# Side-chain swaps in a minibinder against Shewanella CutA

Target, the divalent-cation tolerance protein CutA from Shewanella: MQPEYLMVITTCPDHDCAQRIASALVQAKLAACVQIVSPVTSVYHWQEQVCQETEYPLHIKCQAKHYQQLQQELQNLHPYEVPQIVAVPLTYGLPAYFDWIKDTTQP

Starting design, an 85-residue minibinder: SGELIERLRRQAEALEAALEDVKRDDKPAFEERQLRRMMRKLARMMEELREGGDVEGDEEARELMRRMMRLYREMADLLEEVLRR

Computed backbone of the complex, before any changes:
């Protein structure tokens, strides 16, 4: 079964970048809501070393049918060649909230 | 094509904004990794423009290439400064 609604997750290197992306997605009506999350410590391999850095996650609420367009816009706006862009299905939710997502996202 | 050029123009504008964010940070926020990742994206964009943008025959493509090359040089200069710290 294909999900109808998603939470898309990306991470930004700083708060200004997160604000710019969040605003652009909402203004384009690709996202109903974007939460800029408190910064996290990301731990990962880079150039054969384990590195740490502070990043700002975005939690993006949208319709699944717009995912490809939303992903392309994230790729356009994100400063990295291969940014984290992943999606999880919103399997359960308040029906009125899902209706609001649907009504608000018309890109 | 024009669609490619407009997409890459938008990406270049976004990278310019991101670089200004990096430069405004008063903390030791210039990170080598951040600049290298941005430069990698810009290098890929320039490669795309060379392959699909008709840089030899399209003035808009040539101007965009010059813009991206200037941006790349600015990033490289900042990276050199970061590495001296």
């Amino acid at each position: 079964m294909q999900p109808e609604y998603l939470m898309v997750i990306t991470t930004c290197p700083d708060h200004d970048c997160a604000q710019r992306i969040a605003s652009a997605l909402v203004q384009a009506k690709l996202a109903a809501c974007v939460q800029i999350v408190s910064p996290v410590t990301s731990v990962y391999h880079w150039q054969e070393q384990v590195c740490q850095e502070t990043e700002y996650p975005l939690h993006i609420k949208c319709q699944a049918k717009h995912y490809q367009q939303l992903q392309q816009e994230l790729q356009n706006l994100h400063p990295y060649e291969v940014p984290q862009i992943v999606a999880v299905p919103l399997t359960y939710g308040l029906p009125a909230y899902f209706d609001w997502i649907k009504d608000t996202t018309q890109p | 094509s024009g669609e490619l050029i407009e997409r890459l123009r938008r990406q270049a504008e976004a990278l310019e904004a991101a670089l200004e964010d990096v430069k405004r940070d008063d903390k030791p926020a210039f990170e080598e990794r951040q600049l290298r990742r941005m430069m990698r994206k810009l290098a890929r964009m320039m490669e795309e423009l060379r392959e699909g943008g008709d840089v030899e025959g399209d003035e808009e493509a040539r101007e965009l290439m010059r813009r991206m090359m200037r941006l790349y040089r600015e990033m490289a200069d900042l990276l050199e400064e970061v590495l001296r710290r």

The binder meets the target with its first two helices. Helix 1 lies along target residues E73, N76, L77 and P79 and reaches the charged D14, D16 and R20. Helix 2 covers the target's strand residues W46 and C51 to E53 and its H78 to E81 loop.

All structures and binding effects here are computed, and none is measured. Each round alters the working design, the best so far.

## Round 1: R10M, A18L and R44V

The predicted verdict on R10M, A18L and R44V is a large loss. Binder R10 and R44 give up salt bridges to target E73 and E81, while leucine adds bulk where A18 meets target P79. The variant cannot be placed reliably, and no single swap can be blamed.

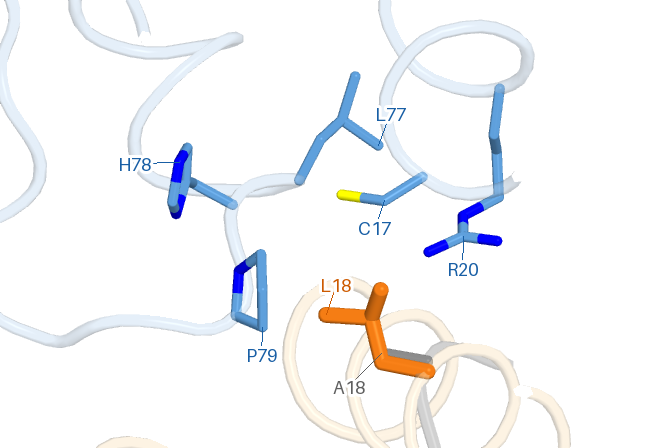
A18L overlaid on the earlier pose near target C17, R20 and L77 to P79, with the old side chain gray, the new one orange and target residues blue. Here and below, any dashes link polar atoms that lie close in one sampled model; the discussion ignores those that don't recur across predictions.

## Round 2: F30S

Due to F30S, the predicted interaction is reinforced. In helix 2, F30 makes no lasting target contact, whereas serine hydrogen-bonds to target E53. A small hydroxyl probably suits this acidic neighbor better than an aromatic ring, even though binder R37 loses its salt bridge to E53. The swap joins the working design.

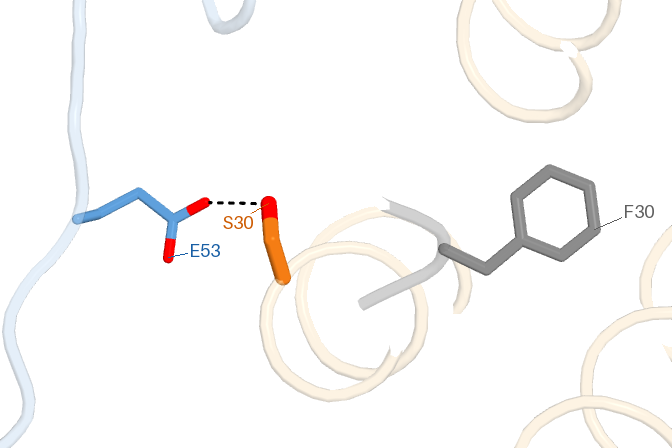
F30S beside target E53, with the old binder overlaid on the new pose.

## Round 3: A14E

With A14E, predicted binding deteriorates sharply relative to the working design. The binder's alanine rests against target L77, and the variant has no dependable pose. Glutamate is probably too large and too polar for this hydrophobic spot.

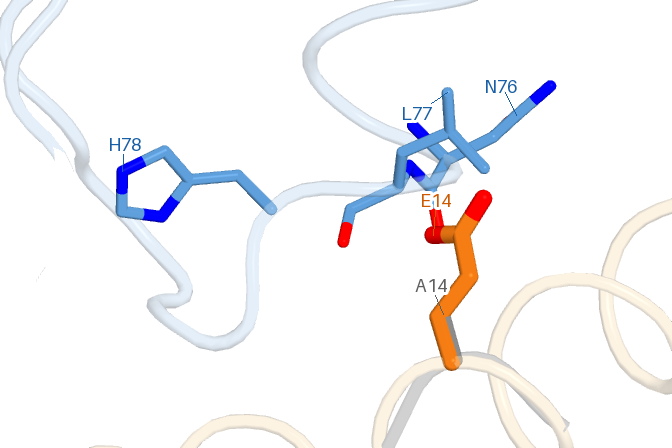
A14E overlaid on the earlier pose near target N76, L77 and H78.

## Round 4: R37L and K41I

R37L and K41I together score as a large predicted loss. Binder R37 lies against target Y80, while K41 runs along P79 to E81 and hydrogen-bonds to the backbone of Q75 and H78. Neither hydrophobic side chain can donate such bonds, which may explain why no clear pose emerges.

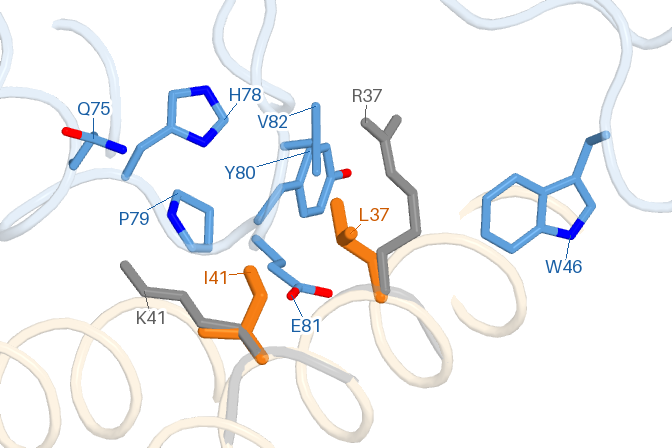
K41I and R37L overlaid on the earlier pose near target W46, Q75 and H78 to V82.

## Round 5: A17L and E31Q

A17L and E31Q strengthen the modelled interaction. Like the alanine before it, binder L17 touches target R20, and it may cover more of the arginine's hydrocarbon stem. Binder position 31 makes no steady contact either way. Both swaps are kept, their contributions unseparated.

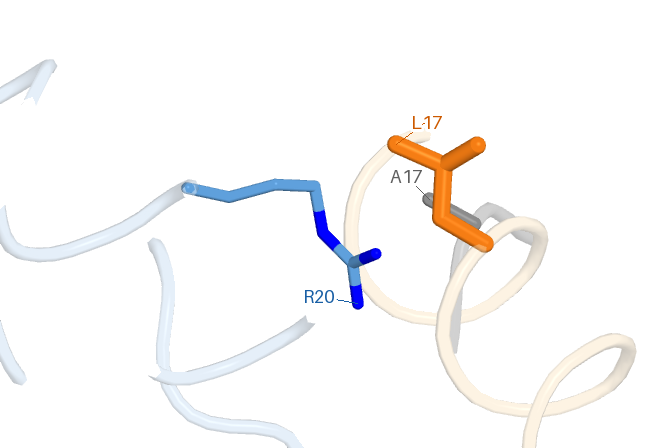
A17L beside target R20.

## Round 6: A18M, E48R and R66E

For A18M, E48R and R66E, predicted binding improves. Binder A18 touches only target P79, but the flexible methionine also reaches P13, D14 and C17. R48, at a previously unengaged position in helix 2, forms a salt bridge to target E81, while position 66 in helix 3 stays out of contact. Wider packing and charge pairing may both help, and all three swaps carry forward.

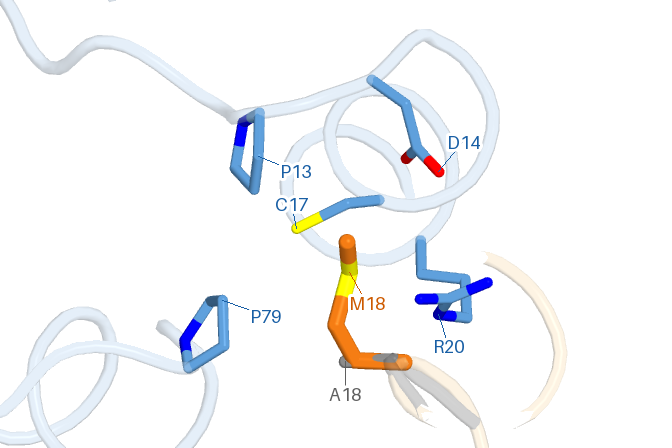
A18M among target P13, D14, C17, R20 and P79.

## Round 7: Q34R

The computed verdict on Q34R is a large loss. Binder Q34 only grazes target P13 and Y80, and arginine gains a salt bridge to D14. However, binder A14 loses target L77 and L17 loses R20, suggesting that the longer side chain displaces helix 1.

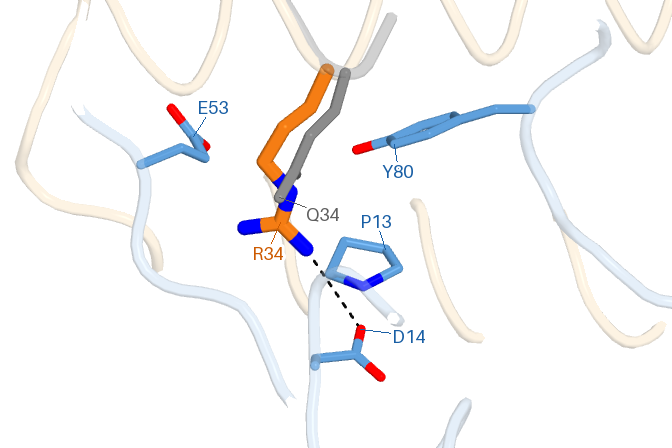
Q34R near target P13, D14, E53 and Y80.

## Round 8: Q11E and L15I

Due to Q11E and L15I, the predicted interaction is severely undermined. Binder Q11 hydrogen-bonds to target N76, and L15 rests on P79. Glutamate cannot donate a hydrogen bond, and isoleucine branches closer to the backbone. Either change could explain the lack of a reliable pose.

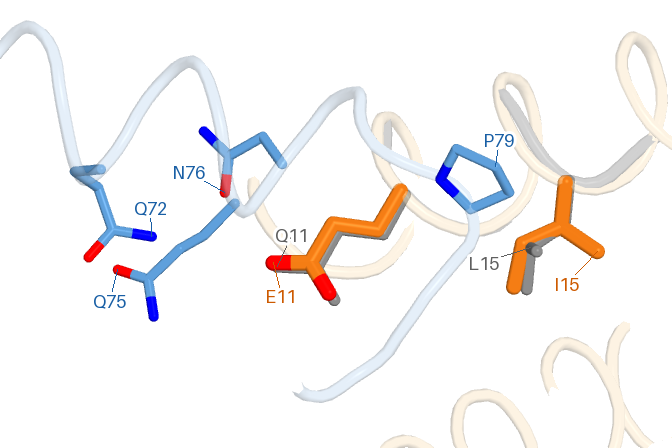
Q11E and L15I overlaid on the earlier pose near target Q72, Q75, N76 and P79.

## Round 9: R10M, D21L and R24H

With R10M, D21L and R24H, modelled binding falls far below that of the working design. Leucine relieves the like-charge crowding of binder D21 by target D14 and D16. Yet the swapped positions lose their salt bridges to target E73, R20 and D16, respectively. Binder R7 picks up E73, apparently too little to compensate.

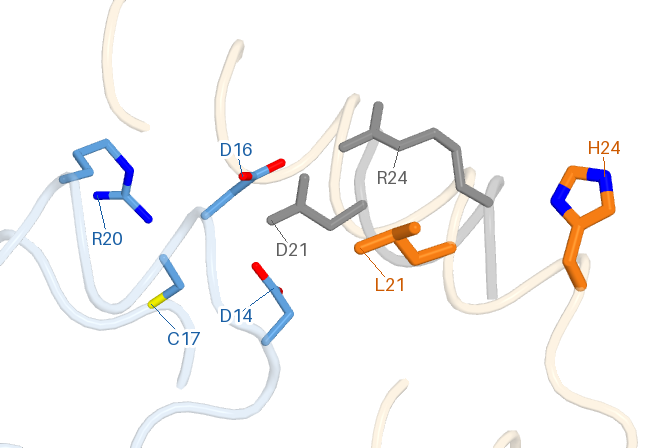
D21L and R24H near target D14, D16, C17 and R20.

## Round 10: R7M and R44Q

R7M and R44Q score as a heavy predicted loss. Binder R7 touches target N76 and R44 touches E81, but the variant's placement is uncertain. Removing positive charge near the target's acidic residues is a possible cause.

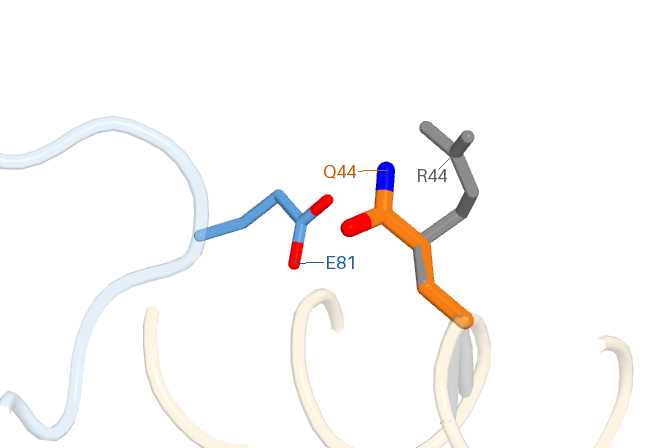
R44Q overlaid on the earlier pose beside target E81.

## Round 11: R7E, L17F and E32T

R7E, L17F and E32T greatly weaken the computed interaction. Binder position 7 trades contact with target N76 for a hydrogen bond to Q72, and F17 still meets R20. Position 32 loses target W46, and binder R48 loses its salt bridge to E81. These losses may outweigh the new bond.

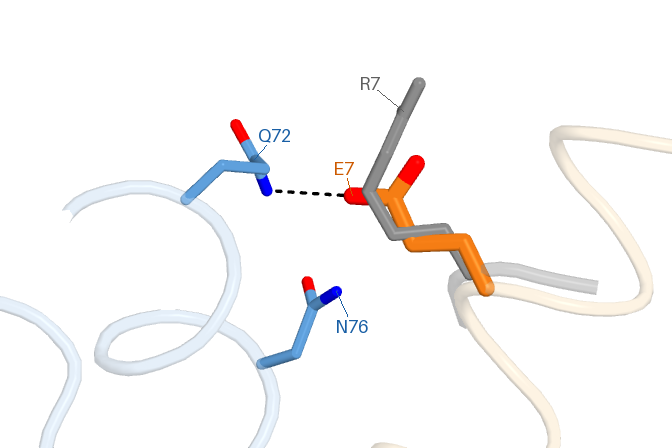
R7E near target Q72 and N76.

## Round 12: R33W

For R33W, predicted binding deteriorates steeply. Binder R33 lies against target W46 and C51, hydrogen-bonds to the Q52 backbone and pairs with E53. A rigid, neutral ring probably cannot combine these roles, and the variant finds no convincing pose.

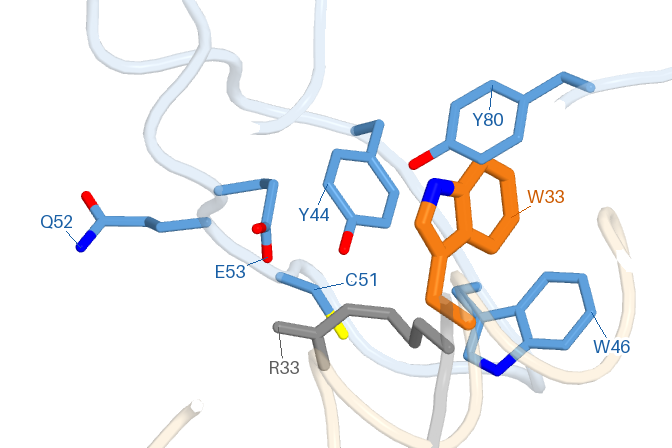
R33W near target Y44, W46, C51 to E53 and Y80.

## Round 13: R7I and K41N

The predicted verdict on R7I and K41N is a large loss, with no trustworthy pose. Asparagine is polar but probably too short to reach the target's Q75 and H78 backbone as lysine does. Binder R7, which touches target N76, also changes, so the cause remains open.

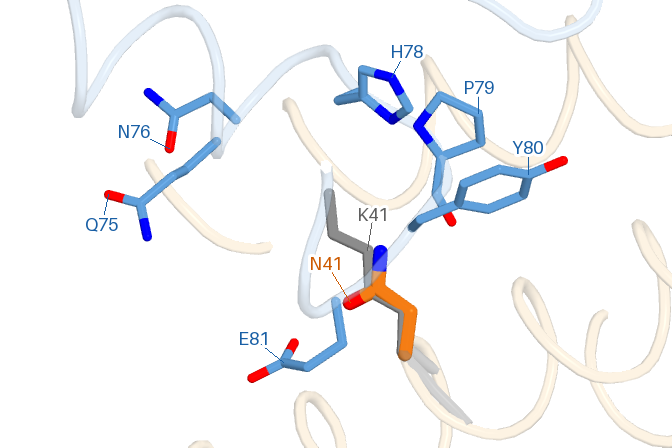
K41N overlaid on the earlier pose near target Q75, N76 and H78 to E81.

## Round 14: E32R, R37Y and R44Q

Due to E32R, R37Y and R44Q, the modelled interaction is badly undermined. In the working design, binder E32 touches target W46, R37 touches Y80 and hydrogen-bonds to the V82 backbone, and R44 meets E81. The variant cannot be positioned with confidence, perhaps because it loses both arginines facing this loop.

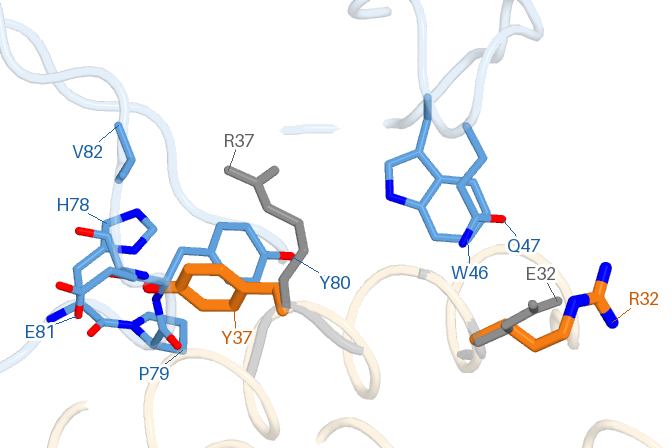
R37Y and E32R overlaid on the earlier pose near target W46, Q47 and H78 to V82.

## Round 15: A14G

With A14G, predicted binding drops markedly. Glycine loses alanine's contact with target L77 and only brushes R20, while binder D21 and R24 lose their salt bridges. The methyl group probably helps seat helix 1, and glycine may also loosen the helix itself.

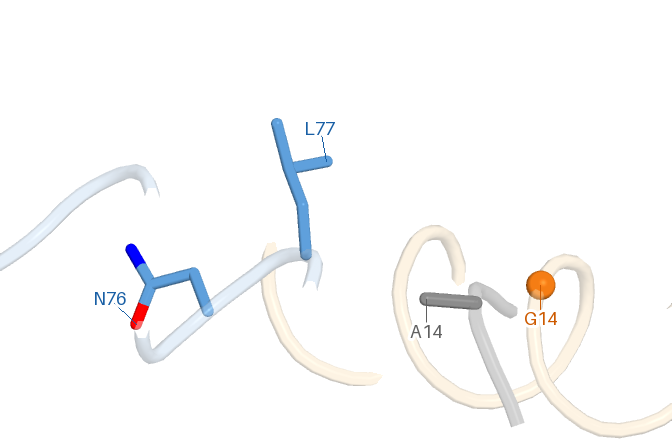
A14G near target N76 and L77.

## Round 16: D25M and Q34T

D25M and Q34T score as a predicted gain, and both are kept. Binder loop position 25, previously unengaged, now skims target P13. T34 grazes target P13 and Y80 as glutamine does, and binder M18 loses D14. These small contact changes do not clearly explain the result.

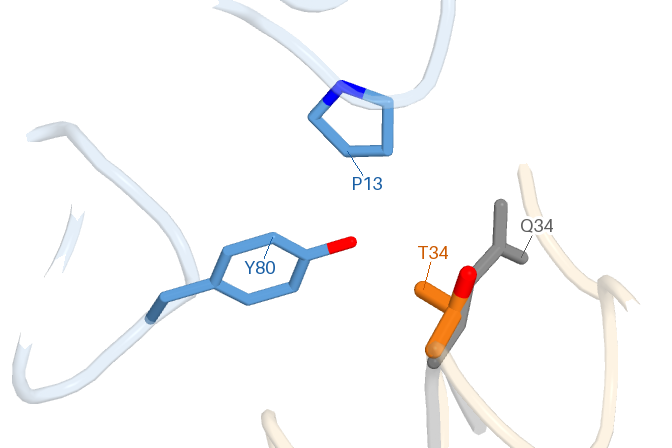
Q34T near target P13 and Y80.

## The final design

The best design overall carries A17L, A18M, D25M, F30S, E31Q, Q34T, E48R and R66E. It is predicted to bind far better than the start, with a confidently modelled interface.

Final sequence: SGELIERLRRQAEALELMLEDVKRMDKPASQERTLRRMMRKLARMMERLREGGDVEGDEEARELMERMMRLYREMADLLEEVLRR

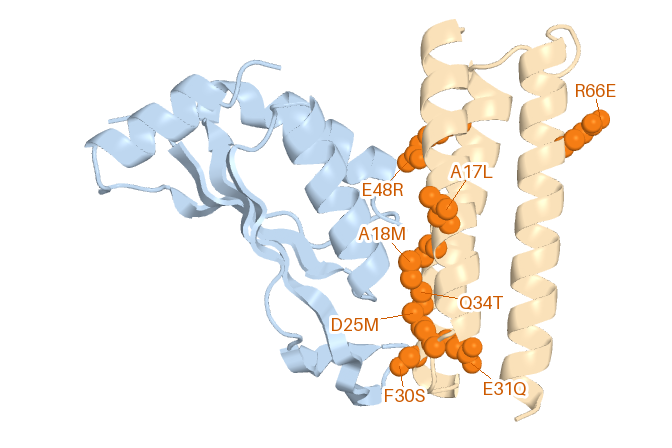
The final complex, with the target pale blue, the binder pale orange and side chains that differ from the start as orange spheres.

## What the target wants

On binder helix 1, the predictions favor alanine at position 14 against target L77, where both glutamate and glycine do far worse. The favored design surrounds it with hydrophobic side chains: L15 on target P79, L17 on R20 and M18 across P13, C17 and P79. Binder Q11 hydrogen-bonds to target N76, and R10, D21 and R24 pair with target E73, R20 and D16.

On helix 2, the predictions favor serine at 30 and arginine at 33, both engaging target E53. Long, basic side chains at binder positions 37, 41, 44 and 48 line the target's H78 to V82 loop, with R37 and K41 bonding to its backbone. Evidence for these positions, and for most of helix 1, comes from combined swaps and is less certain.

The predictions argue against tryptophan at binder position 33, arginine at 34, and trading away established salt bridges or backbone hydrogen bonds for hydrophobic bulk.